Reshaping an antibody Fv against a DUF309 domain-containing protein

The surface this Fv covers is a mostly helical face of a DUF309 domain-containing protein from Megalodesulfovibrio gigas. It mixes exposed aromatic and aliphatic side chains with acidic and basic ones, and takes in a short polar loop. All the structures here are predicted, and every verdict on binding is computed from them rather than measured.

Target: MLLQAVAAFNARAYWDCHYLLEPLWLADRNPTRDFFKGLIQVAGGLYHVDRNNRAGAVSLLHKGPAYLRPFAPQCQGLDVAACRIQAAAVLEFVQAVPPALPLPALPDTLRPRL

Starting Fv: VH: EVQLVESGGGLIQPGGSLRLSCVVSGFTLSNYIMSWIRQAPGKGLEWVSVIYILGYTYYADSVKGRFTISRDSSQNTLYLQMNSLRAEDTAVYYCARISSSDSAWGQGTLVTVSS VL: DIQMTQSPSPLSASVGDRVTITCQASQDVDGFLNWYQQKPGKAPKLLIHDTFNLQAGVPSRFSGSGSGTDFTFTISSLQPEDIATYYCQQSFTARATFGGGTKVEIK

Here is the predicted structure of the unmutated complex.
């Protein structure tokens, strides 16, 4: 299940990634619950970038990496440190766009990979 | 064209069982999260059940243990098996496809639970 | 499940009034908040998805805003055809719960 969510994320299918992770998040009763929530929020933030939802993108790209922080550098085979850095780079890109302008397409070089 | 058509509603006595069907066309059922939503006469919308792409199922507390959502991908059909029906289950039942940019709903099928 | 609390319910307003409906989620829904319109005897119709995105053909007098747990639906100038019940729905989870509804009437 996690591998399928990672594949969806890397294919830029962030809606699918969100709903593949949701059962893992709902079922986890341990501190690792926040690892899944953080991944959901990073995916949700990227989804909002692609859908021109600036406020949603800024909120989730800020919150998601914060939830992931305790799981750096690596958790469950994923490079959490890299994910946090890449999400931060996307957040900077979004925040550099004047608020009155629509978000441009996210450059391929900024797309996070898990 | 996306279409969802519910059927199988009707009048049933308390304690009875019904199986609702939702036949879909214009998309592959198993590629989407599918849901049942109901609306009692004169009341609001109530989420009932969901089936995830990978087959996980969840239920509202009011129906848990009595209702079962399932799908048959070869028939492009979503089902809701409703057992131990109660008067408060009386409602129009809608099936819905959940997607990122829209929400496709059927027209609903009426279930009436009355003695 | 995420509980959705909607207010006011009901609401009476005059044609031309600005109508505001609020929706509060029991937890952060990350901008995945939809608004539906339902007219008597009809199936619900999606008006706004993901907080503020109008569906095709929806008049510009309808708008949505909010973030976190607090969301607002606005009709800038109420028209007679806007008499309906309006529902918020969170879609942060696929267990997509609804608010209790707001019936909008002309006074």
């Amino acid at each position: 299940m996690l591998l399928q969510a990672v594949a969806a994320f890397n294919a830029r299918a962030y809606w699918d990634c969100h709903y593949l992770l949701e059962p893992l998040w709902l079922a986890d009763r341990n501190p690792t619950r926040d690892f899944f929530k953080g991944l959901i929020q990073v995916a949700g933030g990227l989804y909002h970038v692609d859908r021109n939802n600036r406020a949603g993108a800024v909120s989730l790209l800020h919150k998601g990496p914060a939830y992931l922080r305790p799981f750096a550098p690596q958790c469950q085979g994923l490079d959490v440190a890299a994910c946090r850095i890449q999400a931060a780079a996307v957040l900077e890109f979004v925040q550099a766009v004047p608020p009155a302008l629509p978000l441009p397409a996210l450059p391929d070089t900024l797309r996070p990979r898990l | 064209e996306v279409q969802l058509v519910e059927s199988g509603g009707g009048l049933i006595q308390p304690g009875g069982s019904l199986r609702l069907s939702c036949v879909v066309s214009g998309f592959t059922l198993s590629n989407y999260i599918m849901s049942w939503i109901r609306q009692a006469p004169g009341k609001g919308l109530e989420w009932v059940s969901v089936i995830y792409i990978l087959g996980y199922t969840y239920y509202a507390d009011s129906v848990k243990g009595r209702f079962t959502i399932s799908r048959d991908s070869s028939q492009n059909t979503l089902y809701l098996q409703m057992n131990s029906l109660r008067a408060e289950d009386t409602a129009v039942y809608y099936c819905a496809r959940i997607s990122s940019s829209d929400s496709a709903w059927g027209q609903g099928t009426l279930v009436t639970v009355s003695s | 499940d995420i509980q959705m609390t909607q207010s006011p319910s009901p609401l009476s307003a005059s044609v031309g009034d600005r109508v505001t409906i609020t929706c509060q989620a029991s937890q952060d829904v990350d901008g995945f908040l939809n608004w539906y319109q339902q007219k008597p005897g009809k199936a619900p119709k999606l008006l706004i998805h993901d907080t503020f995105n109008l569906q095709a053909g929806v008049p510009s007098r309808f708008s949505g805003s909010g973030s976190g747990t607090d969301f607002t639906f606005t009709i800038s100038s109420l028209q007679p055809e806007d008499i309906a019940t309006y529902y918020c729905q969170q879609s942060f989870t696929a267990r997509a719960t609804f608010g209790g509804g707001t019936k909008v009437e002309i006074k």

Numbering runs sequentially along each chain, without an antibody numbering scheme. At the start, the heavy chain lies over target W15, Y19, L20 and P23. The light chain shares W15 and Y19 and extends across target Y47, H48 and R51 to K63. Each candidate is compared with the parent sequence, meaning the best design up to that point.

1. Heavy S101R lengthens a CDR-H3 serine that only grazes target R51. The mutation is expected to enhance affinity, and it enters the parent sequence. The new arginine packs against target R51 despite their shared positive charge. Guanidinium groups can stack, so the added contact may outweigh the repulsion.

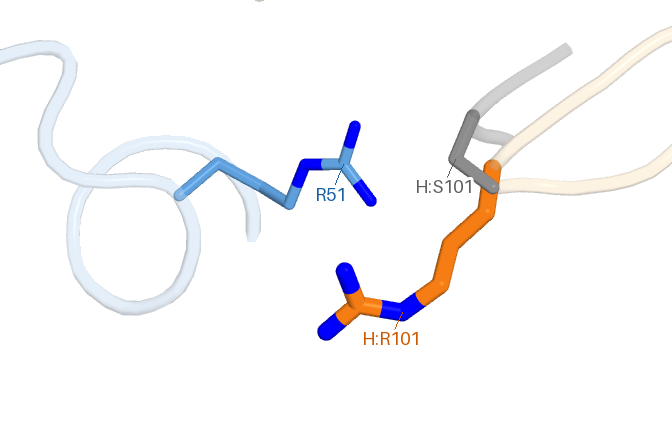
Heavy S101R beside target R51, with the old side chain in gray, the new one in orange and the target in blue. In every panel, a dashed line is a polar contact in that particular model; the discussion ignores those that don't recur across predictions.

2. This candidate combines heavy Y56L, S99D and S100G. Heavy Y56 in CDR-H2 rests on target M1 and P23. In CDR-H3, S99 brushes target W15, while S100 lies against that ring and hydrogen-bonds through its backbone to target Y47. Together the mutations are expected to reduce affinity sharply, so the parent stands. The model finds no reliable placement for the Fv. A lost ring, a charge beside tryptophan and a more flexible loop could each contribute.

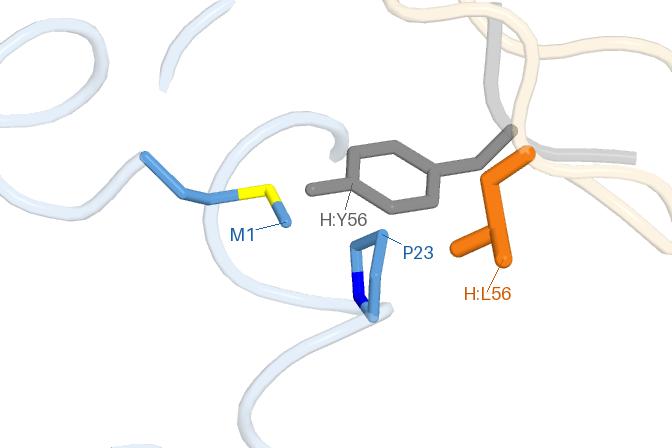
Heavy Y56L with target M1 and P23, the variant superimposed on the parent's pose.

3. Heavy Y56F removes just the hydroxyl from the ring covering target M1 and P23. Predicted affinity is essentially unchanged, and tyrosine stays. Phenylalanine makes both of the same contacts, which suggests that the ring does the work against these nonpolar residues.

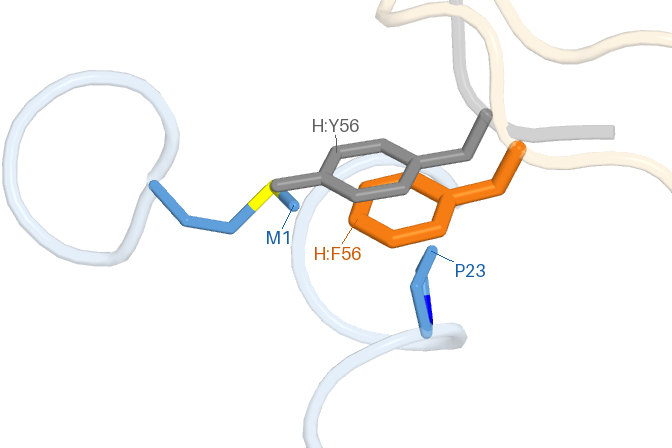
Heavy Y56F next to target M1 and P23.

4. Heavy L54N puts a polar amide in place of a CDR-H2 leucine that touches target M1, Q4 and L20. It is expected to leave affinity about where it was and is not adopted. Asparagine keeps only the contact with target L20, so the other two seem to contribute little.

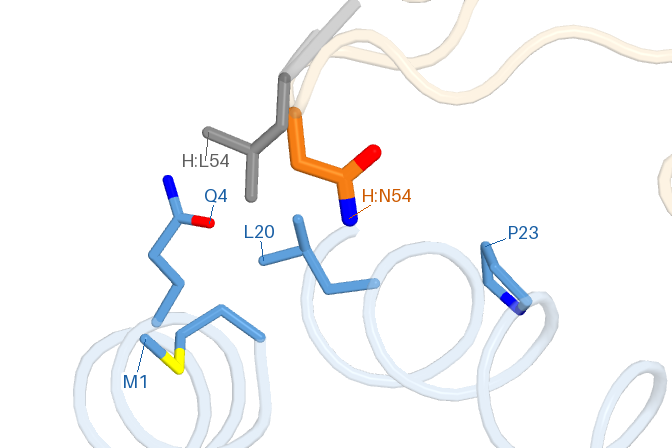
Heavy L54N among target M1, Q4, L20 and P23.

5. Heavy Y56R and I98Y come together with light A94F. Heavy Y56 covers target M1 and P23, and heavy I98 in CDR-H3 leans on target W15. Light A94 in CDR-L3 sits against target Y19, with a backbone hydrogen bond to target E22. A large reduction in affinity is expected, and all three are dropped. No dependable complex emerges. Two new rings may crowd the middle of the interface, and arginine may suit a nonpolar patch poorly, but these effects cannot be separated.

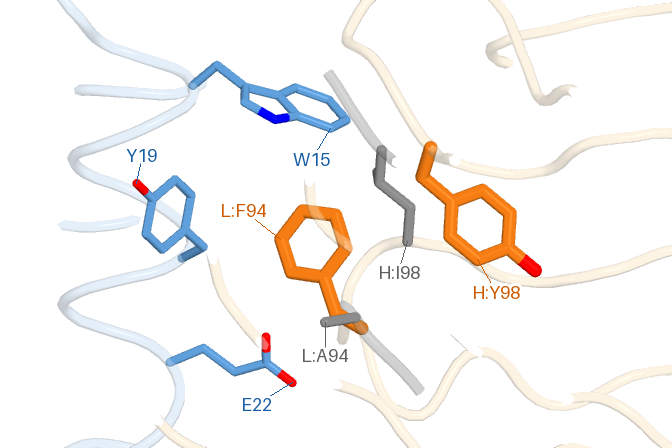
Light A94F and heavy I98Y around target W15, Y19 and E22.

6. Light S91E changes a CDR-L3 serine whose backbone hydrogen-bonds to target Y19. This is expected to reduce affinity, so serine remains. The binding orientation becomes uncertain. Glutamate has the same backbone atoms to offer, so the likely difficulty is fitting a longer, charged side chain so near the target's aromatic rings.

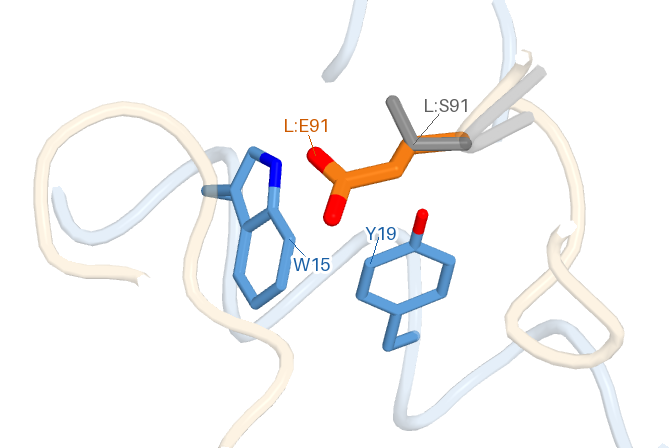
Light S91E near target W15 and Y19.

7. Here heavy Y58W accompanies light N53Q and S91D. Heavy Y58 in CDR-H2 contacts target L26, light N53 in CDR-L2 just reaches target R51, and light S91 makes its backbone bond to target Y19. The candidate is expected to reduce affinity greatly and is set aside. Its placement on the target is unresolved. Another acid at light 91 is a reasonable suspect given candidate 6, although the other two mutations may share the blame.

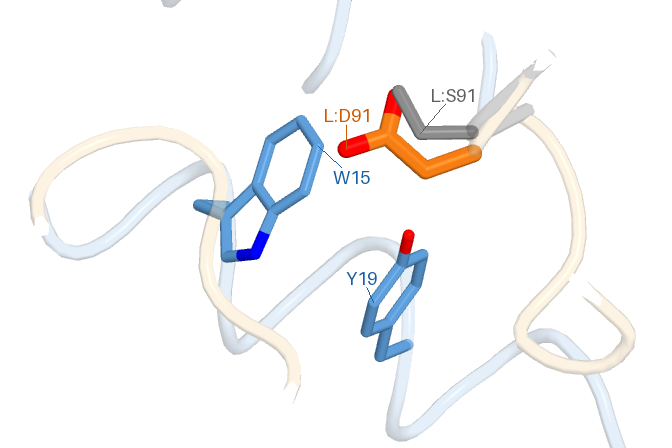
Light S91D with target W15 and Y19.

8. Heavy Y52Q is combined with light D30N and A94R. Heavy Y52 in CDR-H2 presses on target Y19, E22 and P23 and hydrogen-bonds to E22. Light D30 in CDR-L1 forms a salt bridge with target K63, a hydrogen bond to Q41, a backbone bond to H48 and a contact with L60. Light A94 meets target Y19 and E22. Expected affinity falls steeply, and the parent is kept. There is no trustworthy structure to inspect, but giving up a well-connected ring and a paired charge while enlarging a small central residue offers several plausible causes.

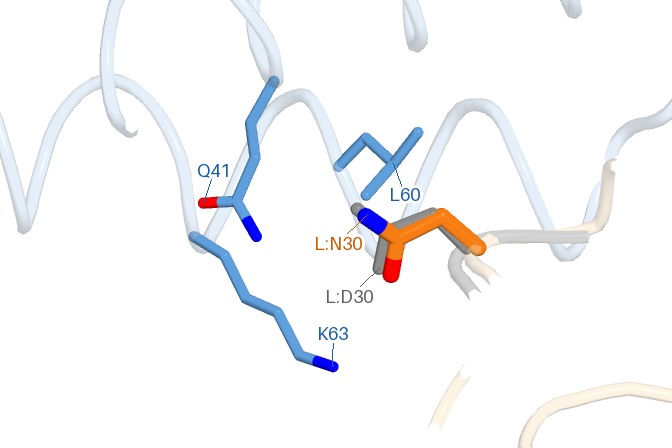
Light D30N alongside target Q41, L60 and K63.

9. Light F52N replaces a CDR-L2 phenylalanine lying against target N53. The mutation is expected to enhance affinity greatly and joins heavy S101R in the parent sequence. The new asparagine still touches target N53 and adds a hydrogen bond to the backbone of target N52. Next door, light N53 settles against target R51. Meanwhile, light F32 loses contact with target H48, light A94 with target Y19, and light H49 gives up its hydrogen bond to target R51. An amide probably suits this polar loop because it can pair with backbone groups that a phenyl ring only covers.

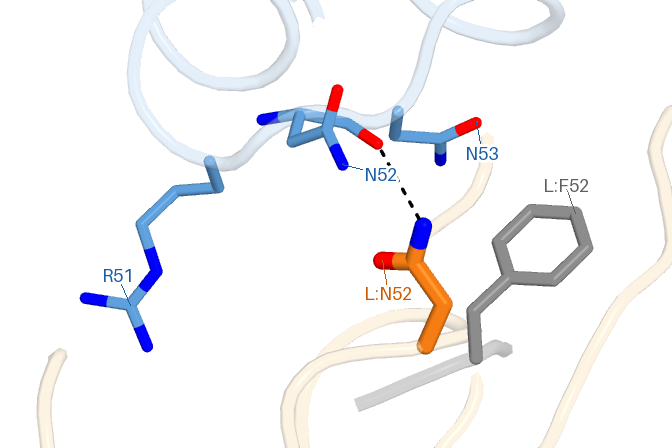
Light F52N facing target R51, N52 and N53.

10. This candidate carries heavy I33L and L54V plus light A94S. Heavy I33 in CDR-H1 sits on target W15 and Y19, heavy L54 touches target M1, Q4 and L20, and light A94 bonds through its backbone to target E22. The set is expected to reduce affinity and is not retained. Leucine keeps both aromatic contacts and serine adds a second hydrogen bond to target E22, but valine reaches only target M1. Light N53 also slips off target R51, while a few other light chain contacts form. Losing target L20, which heavy N54 kept in candidate 4, may matter, though no mutation is isolated here.

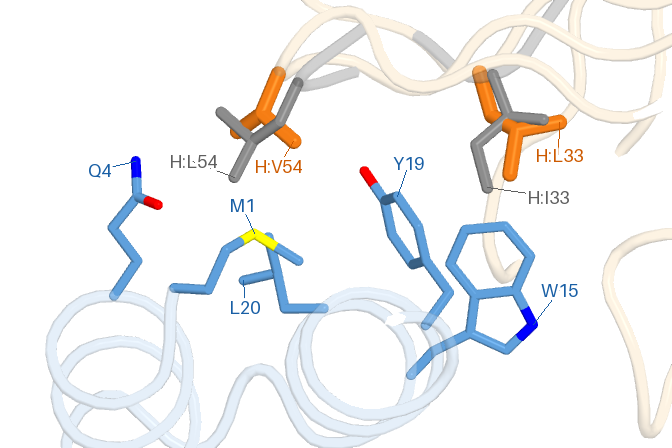
Heavy L54V and I33L with target M1, Q4, W15, Y19 and L20.

11. Heavy I53K places a positive charge at a CDR-H2 position with no consistent target contact. No real change in affinity is expected, and the parent keeps isoleucine. The lysine does form a salt bridge with target D16. Such pairs often gain little when exposed, because both partners already interact well with water.

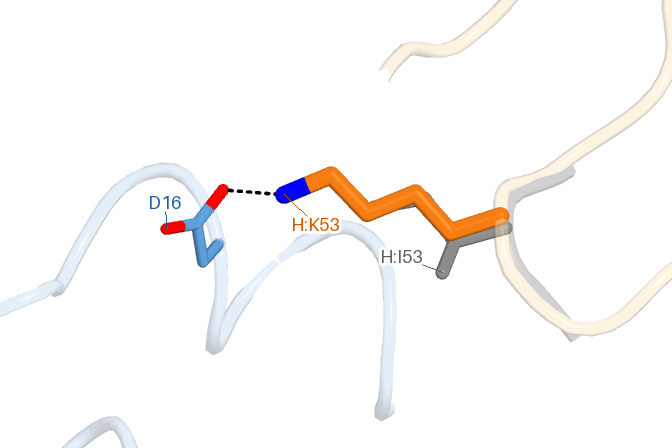
Heavy I53K and target D16.

12. Heavy Y58V shrinks the side chain that rests on target L26. The expectation is reduced affinity, so tyrosine is retained. Valine makes no lasting contact with the target. Heavy Y56 also loses target M1 and light F92 stops packing on target H18, although the light chain picks up contacts elsewhere. The tyrosine's reach may help steady this edge of the interface.

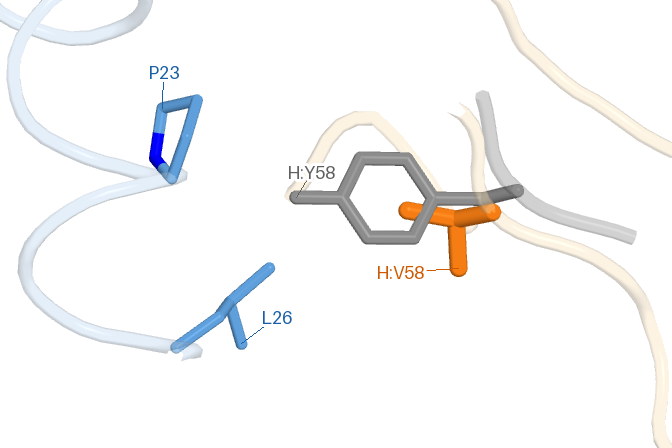
Heavy Y58V near target P23 and L26.

13. Heavy S100R enlarges the CDR-H3 serine lying against target W15. It is expected to reduce affinity severely and goes no further. Yet arginine still touches target W15 and makes a backbone bond to target Y47, and light H49 regains its bond to target R51. These contacts do not explain the result. Crowding, or a further positive charge beside heavy R101, is a possibility.

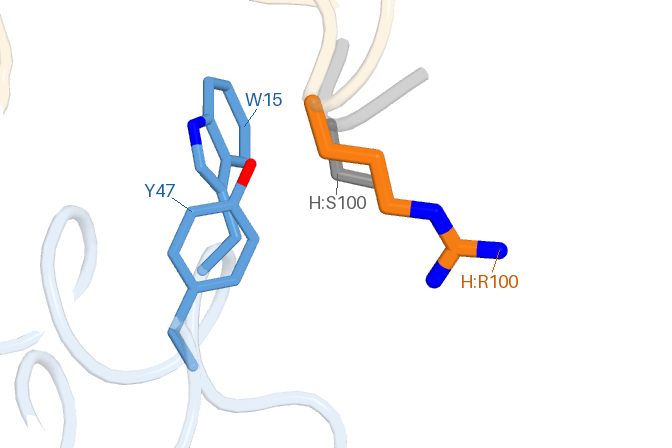
Heavy S100R with target W15 and Y47.

14. Light S91F puts an aromatic ring on the residue that bonds through its backbone to target Y19. The predicted effect is a large reduction in affinity, leaving the parent as it is. The Fv no longer docks convincingly. Since a nonpolar ring and the acids all fare poorly here, limited room is a likelier common cause than charge alone.

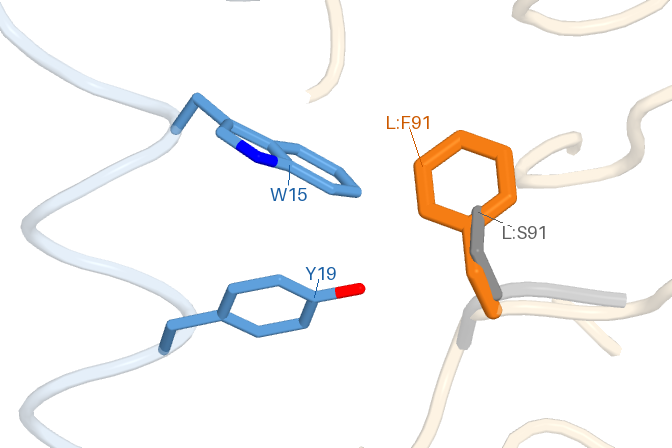
Light S91F beside target W15 and Y19.

15. Heavy I33F and I53K are combined with light T93L. Heavy I33 contacts target W15 and Y19, heavy I53 has no regular partner, and light T93 in CDR-L3 skims target E22 and W25. The combination is expected to enhance affinity, and all three are carried forward. Phenylalanine lies against both target rings, lysine pairs with target D16, and leucine only lightly touches target Y19, E22 and W25. Light H49 and N53 gain hydrogen bonds to target R51, while heavy L54 lets go of target M1 and Q4. Because heavy I53K alone was neutral, the gain probably involves the other mutations. Aromatic packing at heavy 33 is plausible, but it is not tested separately.

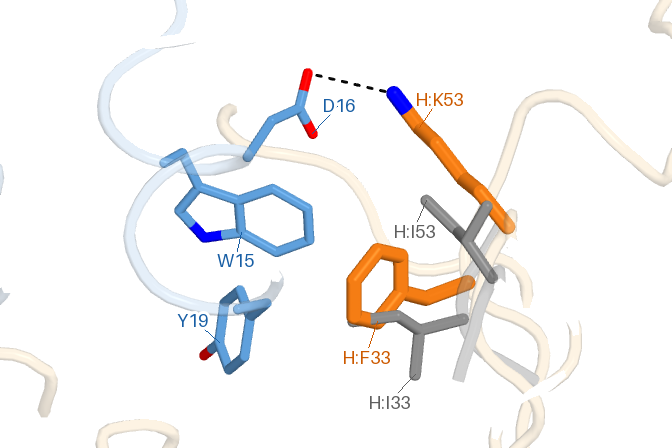
Heavy I33F and I53K with target W15, D16 and Y19.

Candidate 15 is the best design overall, carrying heavy I33F, I53K and S101R with light F52N and T93L. Its interface is modelled with confidence, and its predicted affinity is far above that of the starting Fv.

Final Fv: VH: EVQLVESGGGLIQPGGSLRLSCVVSGFTLSNYFMSWIRQAPGKGLEWVSVIYKLGYTYYADSVKGRFTISRDSSQNTLYLQMNSLRAEDTAVYYCARISSRDSAWGQGTLVTVSS VL: DIQMTQSPSPLSASVGDRVTITCQASQDVDGFLNWYQQKPGKAPKLLIHDTNNLQAGVPSRFSGSGSGTDFTFTISSLQPEDIATYYCQQSFLARATFGGGTKVEIK

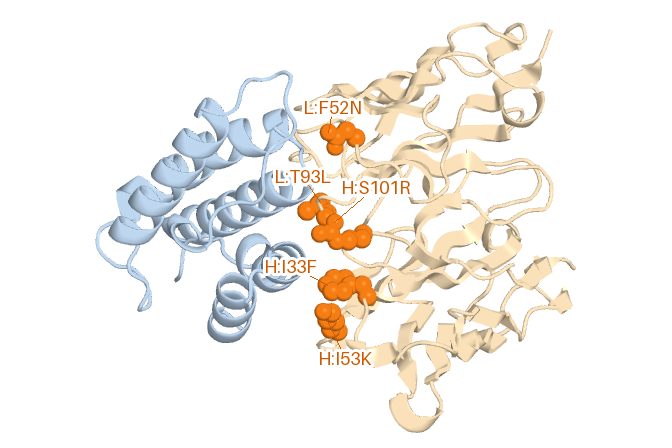
The final complex, with the target in pale blue, the binder in pale orange and side chains that differ from the start as orange spheres.

The predictions favor a binder that covers target W15 and Y19 with nonpolar side chains, here heavy F33 and I98, while keeping heavy 100 and light 91 as small as serine. Around target R51, N52 and N53 they favor polar partners, above all asparagine at light 52, along with arginine at heavy 101.

Toward target P23 and L26, the models support aromatic residues: tyrosine or phenylalanine at heavy 56, and tyrosine over valine at heavy 58, even though its contact with target L26 is absent from the final model. Heavy Y52 and the backbone of light A94 hold target E22, light F32 and F92 cover target H18, Y47 and W25 between them, and light D28 and D30 meet target K63 and H48. These contacts look worth preserving, though none is tested alone.

The predictions argue against bulk or acidity at light 91 and against arginine at heavy 100, and no candidate that enlarges light 94 fares well. They also give little reward for a new salt bridge to target D16 on its own.